# Redesigning an antibody against FliW

The starting design was an antibody Fv modelled against the Bacillaceae flagellar assembly factor FliW.

Target: MHIETKYHGTVTVTNEQCLQFNNGIPSFEEEKTFALLPFGEEATPFYILQSTNEPGLAFVVMTPFTFFPDYEAKLSDQTVEDLAIADPAEVQLLVILTLKDTLQASTANLRGPIVVNTRTREAKQIALTETDYHTRHPLEAAQPAGQKGE

Starting design: VH: QVQLQESGPGLVKPSETLSLTCTVSGGGDKIYSLSWIRQPPGKGLEWIGYIFFLGLINYNPSLKSRVTISVDTAKNQFSLNLNSVTAADTAVYYCARVSLYQDDTGIQYEIMSVWGQGTPVTVSS VL: DIVMTQSPLSLPVTPGEPASMSCRSSQSLVASSGINYVDWYLQKPGQSPQLLIYLNSNRFSGVSDRFSGSGSGTNFTLKISRVEAEDVGVYYCMQNLRTHYTFGPGTKVDIK

The predicted pose of the binder on its target:
């Protein structure tokens, strides 16, 4: 289908690029379908989670393990049931970024990951409990030495 | 306080390539996102394209076949190339910093917060 | 393409008086959240554009409270509550809903 996007202009997306959020995302509960678009032409851990209906609604997301190799998201039984997860290999995690004018000032929401069932293409943003993770983990603090100011 | 300055040849012959750079000075932080805009004499503004967060590049569809935007990340220097120019490409060319803001819901807003002084380019045989 | 139009194209003003100008879009710029994705720029004579208003109603840093933006959907208004001589220039609206960004043709404000 053709969609209008915040950052990529008009694009054609396939069903495999779309994620179904049956209850939307917190604060955007009426937005059920998002396309997961690569950030650019090069392979990076960054993606754009783009509403298929609201062109101005998009999030910058990433796979967390590149910057946070020890990241863990313990899924509740309810989350596993809601997403019909049958096998841990079906789970993909994404975290929403707050990008600032510099990468070192940017943060990741490690407490509120997006959980994707890669088999069903269903997704949900959850809130982790009983964790030291919070919503604004600096990318600078996670980077290897020598990448400051990038 | 970040300052932007466009530079390049002021005169370009038809069918040749227009090449401009945007040089960043002042401030302590690198620029990650930048737009190019042009303004023909006596006319309005036309967005050419941008580079978003050093990786996502997008162009005005009317120019897409002829334009390339790039960055030298080591120099924090942005470039615009426009191929096969005609008199219609005569304009003042601006670069502008794209600044990011986020509201409480997590939506980010992109604004062109700081503009360069502009560089006039004439396409003439 | 989202086409932006502005009226009037030329607006003569008297210092001390209010001024108002309109911007219209060919497509709705209001999101379901109620946010309107329109920005306003001023280009003073001989200068580059400068941001005045973002997202319809938010004044950018350092912009006088004499400027206000309003409207929703496809119809937007920029108001100057009391015109000063330094307000002379061309005012552009721009849609910031999606790429590629598009500007209106401008409203040229001049002192009578």
């Amino acid at each position: 289908m053709h969609i209008e996007t915040k950052y990529h202009g008009t694009v054609t997306v396939t069903n495999e690029q779309c994620l179904q959020f049956n209850n939307g995302i917190p604060s955007f509960e009426e937005e059920k379908t998002f396309a997961l678009l690569p950030f650019g032409e090069e392979a990076t851990p960054f993606y754009i989670l783009q509403s298929t209906n609201e062109p101005g609604l998009a999030f910058v997301v990433m796979t967390p393990f590149t910057f946070f190799p020890d990241y863990e998201a313990k899924l509740s039984d309810q989350t596993v049931e809601d997403l019909a997860i049958a096998d841990p290999a079906e789970v993909q995690l994404l975290v929403i970024l707050t990008l600032k004018d510099t990468l070192q000032a940017s943060t990741a929401n490690l407490r509120g990951p997006i959980v994707v069932n890669t088999r069903t293409r269903e997704a949900k943003q959850i809130a982790l409990t009983e964790t030291d993770y919070h919503t604004r983990h600096p990318l600078e603090a996670a980077q290897p030495a020598g990448q400051k100011g990038e | 306080q970040v300052q932007l300055q466009e530079s390049g040849p002021g005169l370009v012959k038809p069918s040749e390539t227009l090449s401009l750079t945007c040089t960043v000075s002042g401030g302590g932080d690198k620029i990650y996102s930048l737009s190019w805009i042009r303004q023909p004499p006596g006319k309005g503004l036309e967005w050419i394209g941008y580079i978003f967060f050093l990786g996502l590049i997008n162009y005005n569809p009317s120019l897409k076949s002829r334009v390339t935007i790039s960055v030298d990340t080591a120099k924090n220097q942005f470039s615009l190339n426009l191929n096969s120019v005609t008199a219609a490409d005569t304009a003042v060319y601006y670069c502008a910093r794209v600044s990011l803001y986020q509201d409480d819901t997590g939506i980010q807003y992109e604004i062109m917060s700081v503009w360069g002084q502009g560089t006039p380019v004439t396409v003439s045989s | 393409d989202i086409v932006m139009t502005q009226s009037p194209l030329s607006l003569p003003v008297t210092p001390g008086e209010p001024a108002s100008m309109s911007c219209r879009s060919s497509q709705s710029l209001v999101a379901s959240s109620g946010i309107n994705y329109v920005d306003w720029y001023l280009q003073k004579p001989g200068q580059s554009p400068q941001l005045l208003i973002y997202l319809n109603s938010n004044r950018f840093s350092g912009v006088s409270d004499r400027f206000s933006g309003s409207g929703s959907g496809t119809n937007f208004t920029l108001k100057i509550s009391r015109v000063e001589a330094e307000d002379v220039g061309v005012y552009y609206c721009m849609q910031n809903l999606r790429t590629h960004y598009t500007f209106g043709p401008g409203t040229k404000v001049d002192i009578k």

Numbering runs sequentially along each chain. Heavy-chain CDR-H2 rested on target Y7, H8 and F39, while CDR-H3 reached F28, L57, T98 and L99. The light chain sat against target E4, K6 and the E54–G56 loop. Every structure and binding effect here was computed by a predictive model, not measured.

## Variant 1

Four heavy-chain substitutions came together: L to N at position 56, V to T at 98, L to Y at 100 and Y to R at 109. L56 had touched target Y7, H8 and F39. The variant was predicted to bind far worse than the incumbent starting design. N56 held only a hydrogen bond to H8, suggesting that lost aromatic packing contributed.

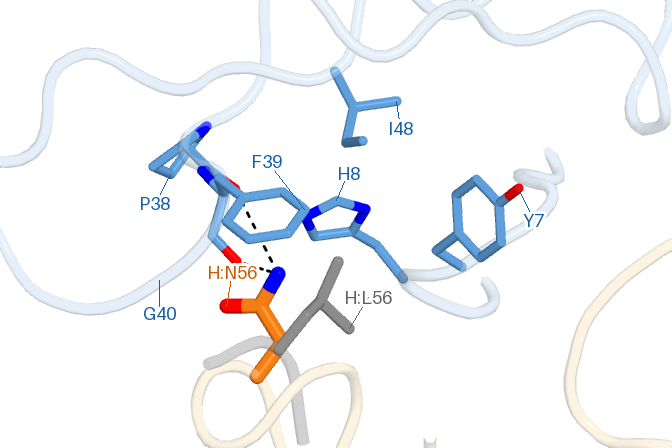
Heavy-chain L (gray) to N (orange) at position 56, with target Y7, H8 and F39 (blue). In every panel, a dashed line is a polar contact in that particular model; the text follows the consensus of the predictions, so the two can differ.

## Variant 2

Heavy-chain L to Y at position 56, Q to N at 102 and I to T at 107 accompanied light-chain R to Q at 98. The originals had contacted target F39, T98, F28 and E4, respectively. The set was predicted to diminish binding sharply. No reliable structure emerged to explain why.

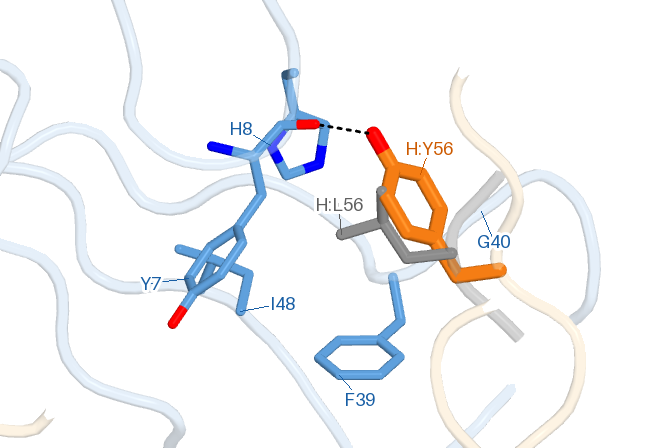
Heavy-chain L to Y at position 56, with target Y7, H8 and F39.

## Variant 3

This variant combined heavy-chain R to Q at position 97 and T to M at 105 with light-chain R to Y at 98 and T to Y at 99. The arginines had paired with target D101 and E4. It was predicted to bind worse. Both salt bridges vanished, and the tyrosines' packing on target K6 and H8 apparently could not compensate.

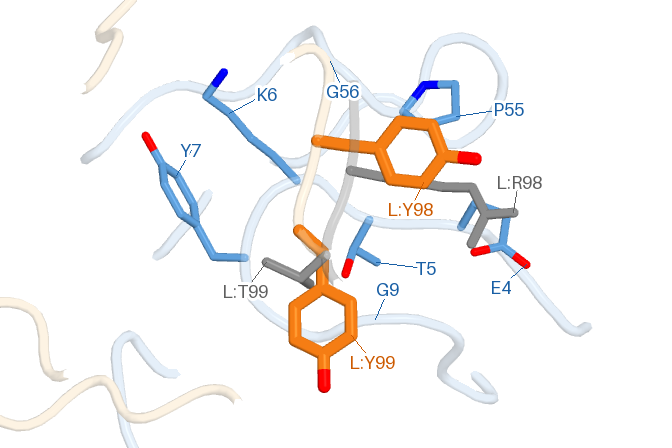
Light-chain R to Y at position 98 and T to Y at 99, with target E4 and K6.

## Variant 4

Heavy-chain L to F at position 56 and I to M at 107 joined light-chain R to Q at 98 and T to S at 99. The light-chain pair had bonded to target E4, K6 and G9. Predicted binding fell steeply. The heavy-chain replacements kept their partners, so losing the E4 salt bridge and threonine's side-chain hydrogen bonds may have mattered more.

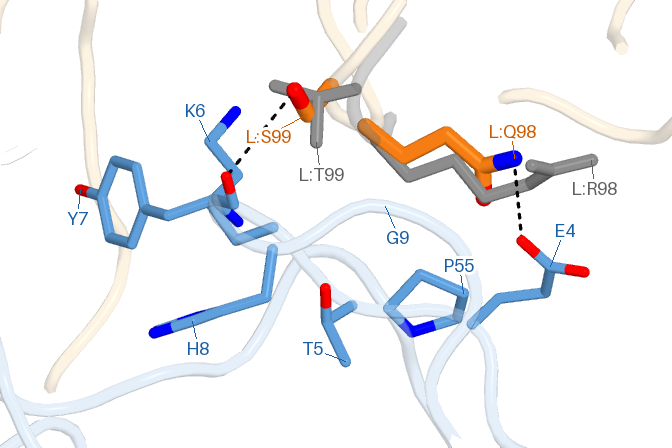
Light-chain R to Q at position 98 and T to S at 99, with target E4, K6 and G9.

## Variant 5

The substitutions were heavy-chain F to N at position 52 and T to S at 105, plus light-chain T to S at 99. F52 had leaned on target Y7, F39 and L99, and T99 had bonded to target K6. They were predicted to diminish binding. N52 hydrogen-bonded to Y7's backbone, but light-chain S99 disengaged, perhaps loosening that loop in this combination.

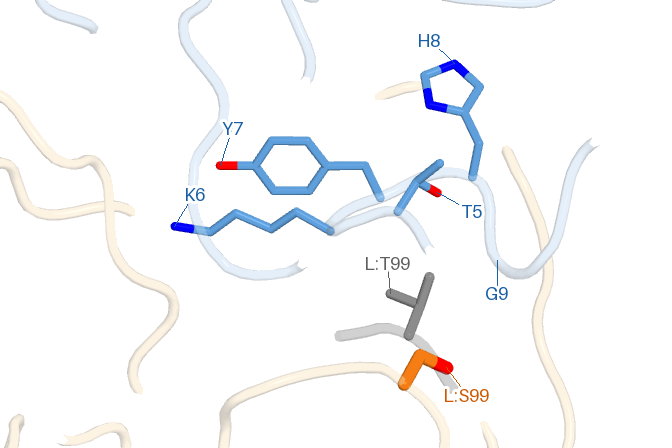
Light-chain T to S at position 99, with target K6 and Y7.

## Variant 6

Heavy-chain F to I at position 52, R to H at 97 and I to L at 107 came with light-chain Y to G at 37. The originals had met target Y7, D101, F28 and G56, respectively. The design was predicted to bind worse. L107 added target F59, but lost interactions with D101, G56 and E54 probably outweighed it.

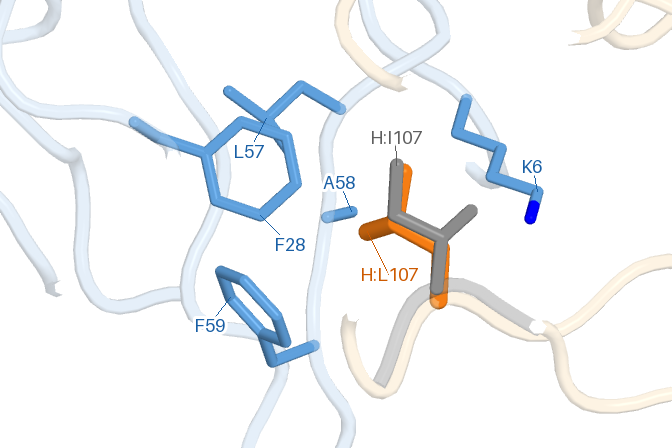
Heavy-chain I to L at position 107, with target F28, L57 and F59.

## Variant 7

Heavy-chain Y to W at position 32 and F to W at 52 accompanied light-chain Y to F at 37 and R to I at 98. Y32 had hydrogen-bonded to target L103, and R98 had paired with target E4. Predicted binding diminished. W52 reached target V60, but both polar links disappeared, a plausible cost.

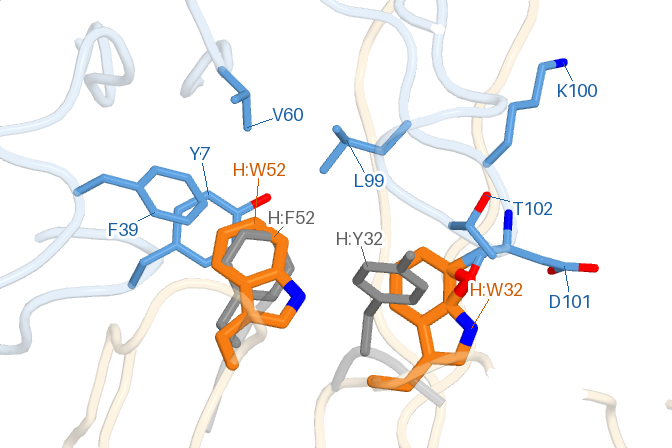
Heavy-chain Y to W at position 32 and F to W at 52, with target Y7, V60 and T102.

## Variant 8

Three heavy-chain neighbours changed: I to P at position 107, Q to L at 108 and Y to W at 109. I107 had covered target F28 and L57, while Q108 had contacted target K6, T98 and L99. The trio was predicted to boost binding and became the incumbent.

P107 retained isoleucine's partners, and W109 only grazed the target. L108 settled against target Y7 and V60 and formed a backbone hydrogen bond with A58. Burying a nonpolar side chain while pairing with a strand likely helped, although no substitution was tested alone.

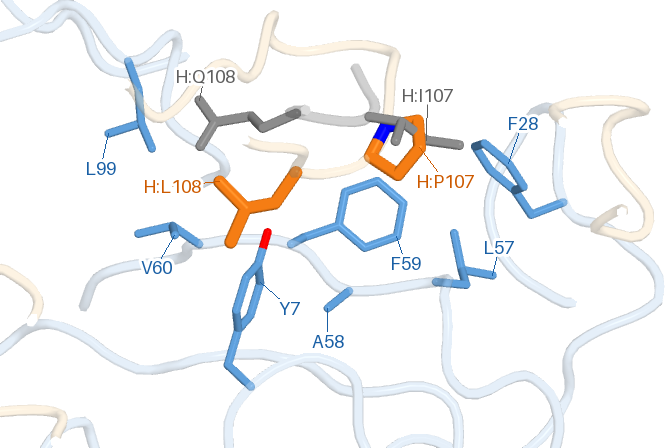
Heavy-chain I to P at position 107 and Q to L at 108, with target F28, A58 and V60.

## Variant 9

Heavy-chain Y to R at position 50 and L to R at both 56 and 100 joined light-chain Y to E at 37. Y50 and L56 had both rested on target Y7. This variant was predicted to bind much worse. E37 gained a salt bridge to target K6, but R56 left Y7 and F39. That aromatic surface probably suited so much charge poorly.

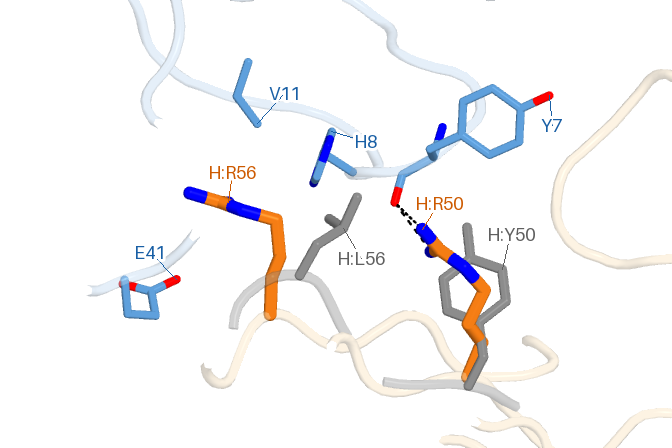
Heavy-chain Y to R at position 50 and L to R at 56, with target Y7 and H8 and the old binder overlaid on the new pose.

## Variant 10

Heavy-chain G to S at position 55, S to R at 99 and E to D at 110 came with light-chain A to V at 31. E110 had engaged target K6 and Y7, while the others had only brushed the surface. Predicted to bind better, this became the incumbent.

R99 formed a salt bridge with target D101, and V31 met target G56. These gains may have outweighed the K6 salt bridge lost by the shorter D110, which still held Y7.

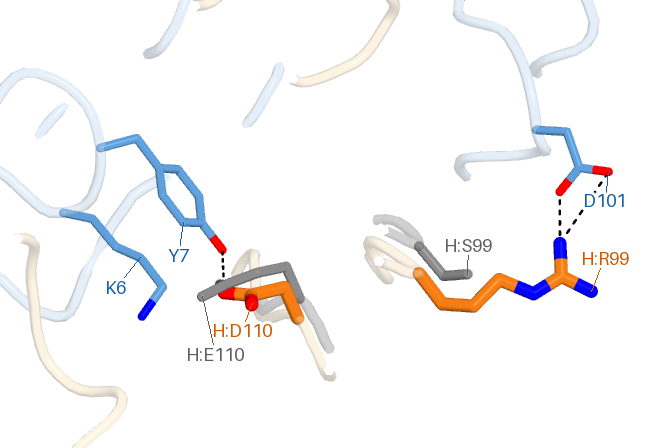
Heavy-chain S to R at position 99 and E to D at 110, with target K6, Y7 and D101.

## Variant 11

Heavy-chain F to N at position 52 and D to E at 104 accompanied light-chain T to S at 99. F52 and T99 had touched target Y7, and D104 had paired with target R136. Predicted binding was essentially unchanged, and the incumbent stayed. E104 preserved the salt bridge and N52 found the backbone of target F39, suggesting an even trade.

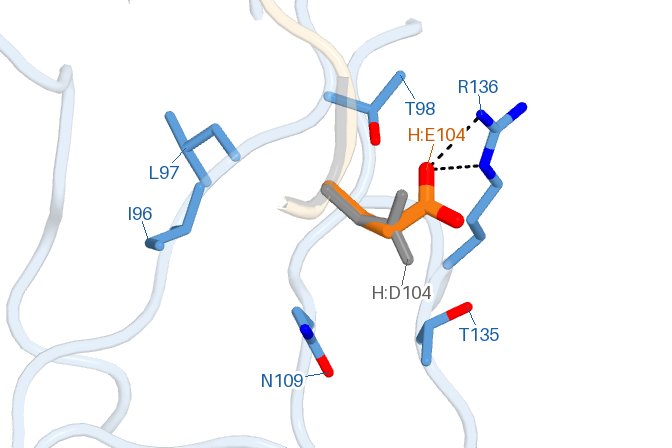
Heavy-chain D to E at position 104, with target N109, T135 and R136.

## Variant 12

Heavy-chain Q to L at position 102 and T to M at 105 joined light-chain V to Q at 31 and Y to S at 37. Q102's side chain had hydrogen-bonded to the backbone of target V60 and L97. The combination was predicted to diminish binding greatly. Leucine could not make those bonds, and heavy-chain D104 lost contacts too, so the loop likely sat less securely.

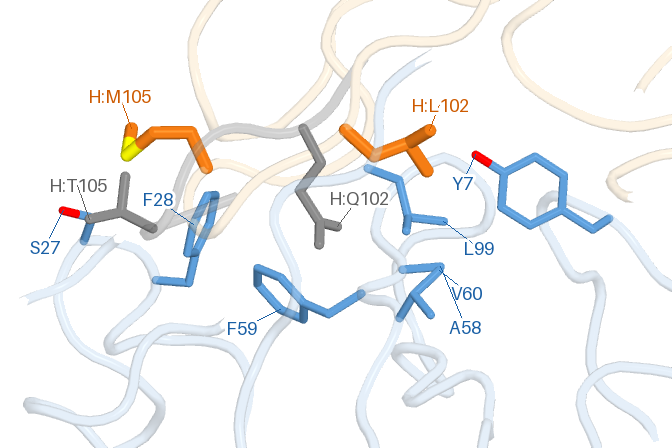
Heavy-chain Q to L at position 102 and T to M at 105, with target Y7, F59 and V60.

## Variant 13

The changes were heavy-chain F to Y at position 52 and D to Y at 110, plus light-chain S to I at 33. F52 and D110 had both contacted target Y7. The result was predicted to bind far worse. Y110 touched Y7 without aspartate's hydrogen bond, and heavy-chain Q102 lost packing, possibly through crowding.

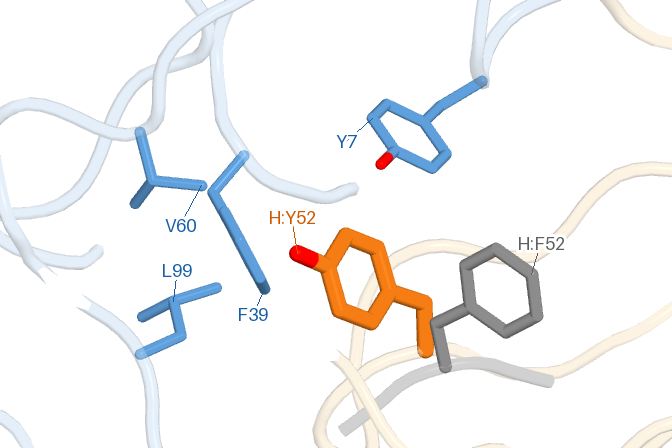
Heavy-chain F to Y at position 52, with target Y7 and F39.

## Variant 14

Heavy-chain S to G at position 55 and D to K at 110 came with light-chain Y to F at 37. D110 and Y37 had hydrogen-bonded to target Y7 and G56. Predicted binding dropped sharply. K110 bonded to Y7 only through its backbone, and F37 lacked a hydroxyl, so lost side-chain hydrogen bonds probably contributed.

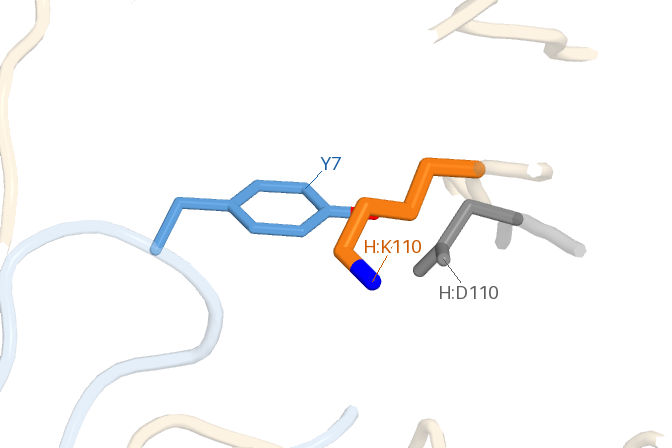
Heavy-chain D to K at position 110, with target Y7.

## Variant 15

Heavy-chain Y to H at position 32, R to Q at 97 and R to K at 99 accompanied light-chain S to K at 33. Y32 and R99 had engaged target D101. The variant was predicted to bind about equally well and was not kept. The D101 salt bridge disappeared, suggesting it was dispensable or offset by K33 reaching target S27.

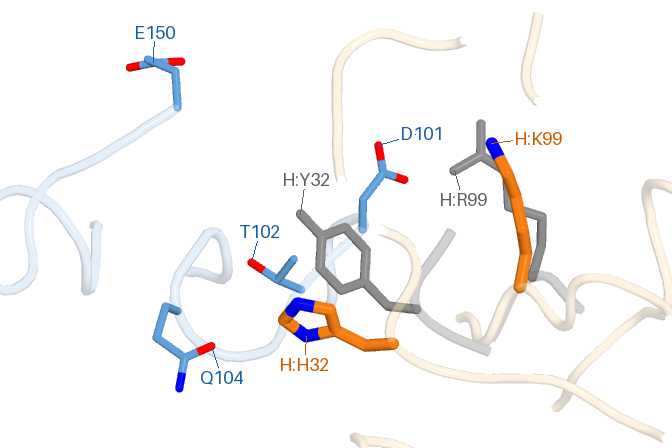
Heavy-chain Y to H at position 32 and R to K at 99, with target D101 and T102.

## Variant 16

Heavy-chain F to N at position 52, Q to N at 102 and T to S at 105 joined light-chain Y to L at 37. F52 had touched target Y7, Q102 had bridged target V60 and L97, and T105 had made little contact. The set was predicted to boost binding and was kept.

N52 hydrogen-bonded to the target backbone at F39, and N102 did so at L97 and L99. S105 bonded to target T98 and N109, while L37 rested on target G56. Compact polar residues may have fitted these backbone edges well together, since N52 had brought no gain in other combinations.

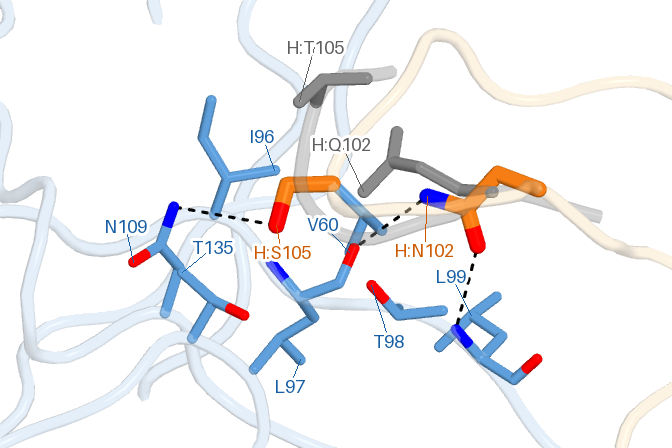
Heavy-chain Q to N at position 102 and T to S at 105, with target L97, T98 and N109.

## What the predictions favored

The best design carried the substitutions of variants 8, 10 and 16 and was predicted to bind far better than the start.

Final design: VH: QVQLQESGPGLVKPSETLSLTCTVSGGGDKIYSLSWIRQPPGKGLEWIGYINFLSLINYNPSLKSRVTISVDTAKNQFSLNLNSVTAADTAVYYCARVRLYNDDSGPLWDIMSVWGQGTPVTVSS VL: DIVMTQSPLSLPVTPGEPASMSCRSSQSLVVSSGINLVDWYLQKPGQSPQLLIYLNSNRFSGVSDRFSGSGSGTNFTLKISRVEAEDVGVYYCMQNLRTHYTFGPGTKVDIK

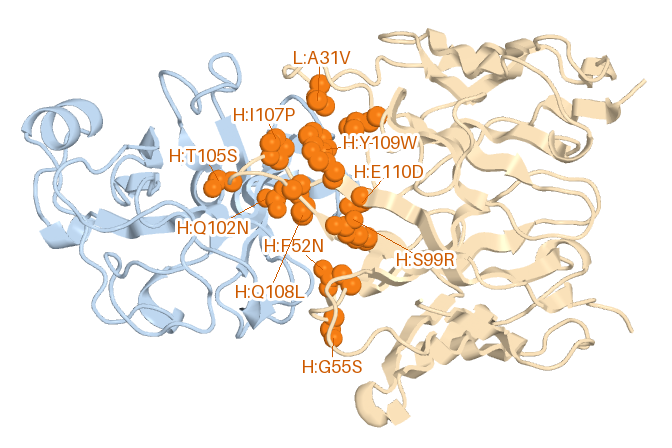
The final complex, with the target pale blue, the binder pale orange and changed side chains as orange spheres.

The predictions favored a nonpolar core: heavy-chain P107 on target F28, L57 and F59, heavy-chain L108 on target Y7, V60 and L99, and heavy-chain L54 and L56 on target F39. Around it, they favored small hydrogen-bonding residues at heavy-chain 52, 102 and 105, and acids at heavy-chain 104 and 110, facing target R136 and Y7. Light-chain R98 and T99 anchored target E4 and K6.

Since substitutions always came in groups, the warnings are tentative. Predicted binding fell in every variant that replaced heavy-chain L56 or light-chain R98, removed the acid at heavy-chain 110, or put a tiny residue at light-chain 37. It also fell in the one variant that made heavy-chain 102 nonpolar.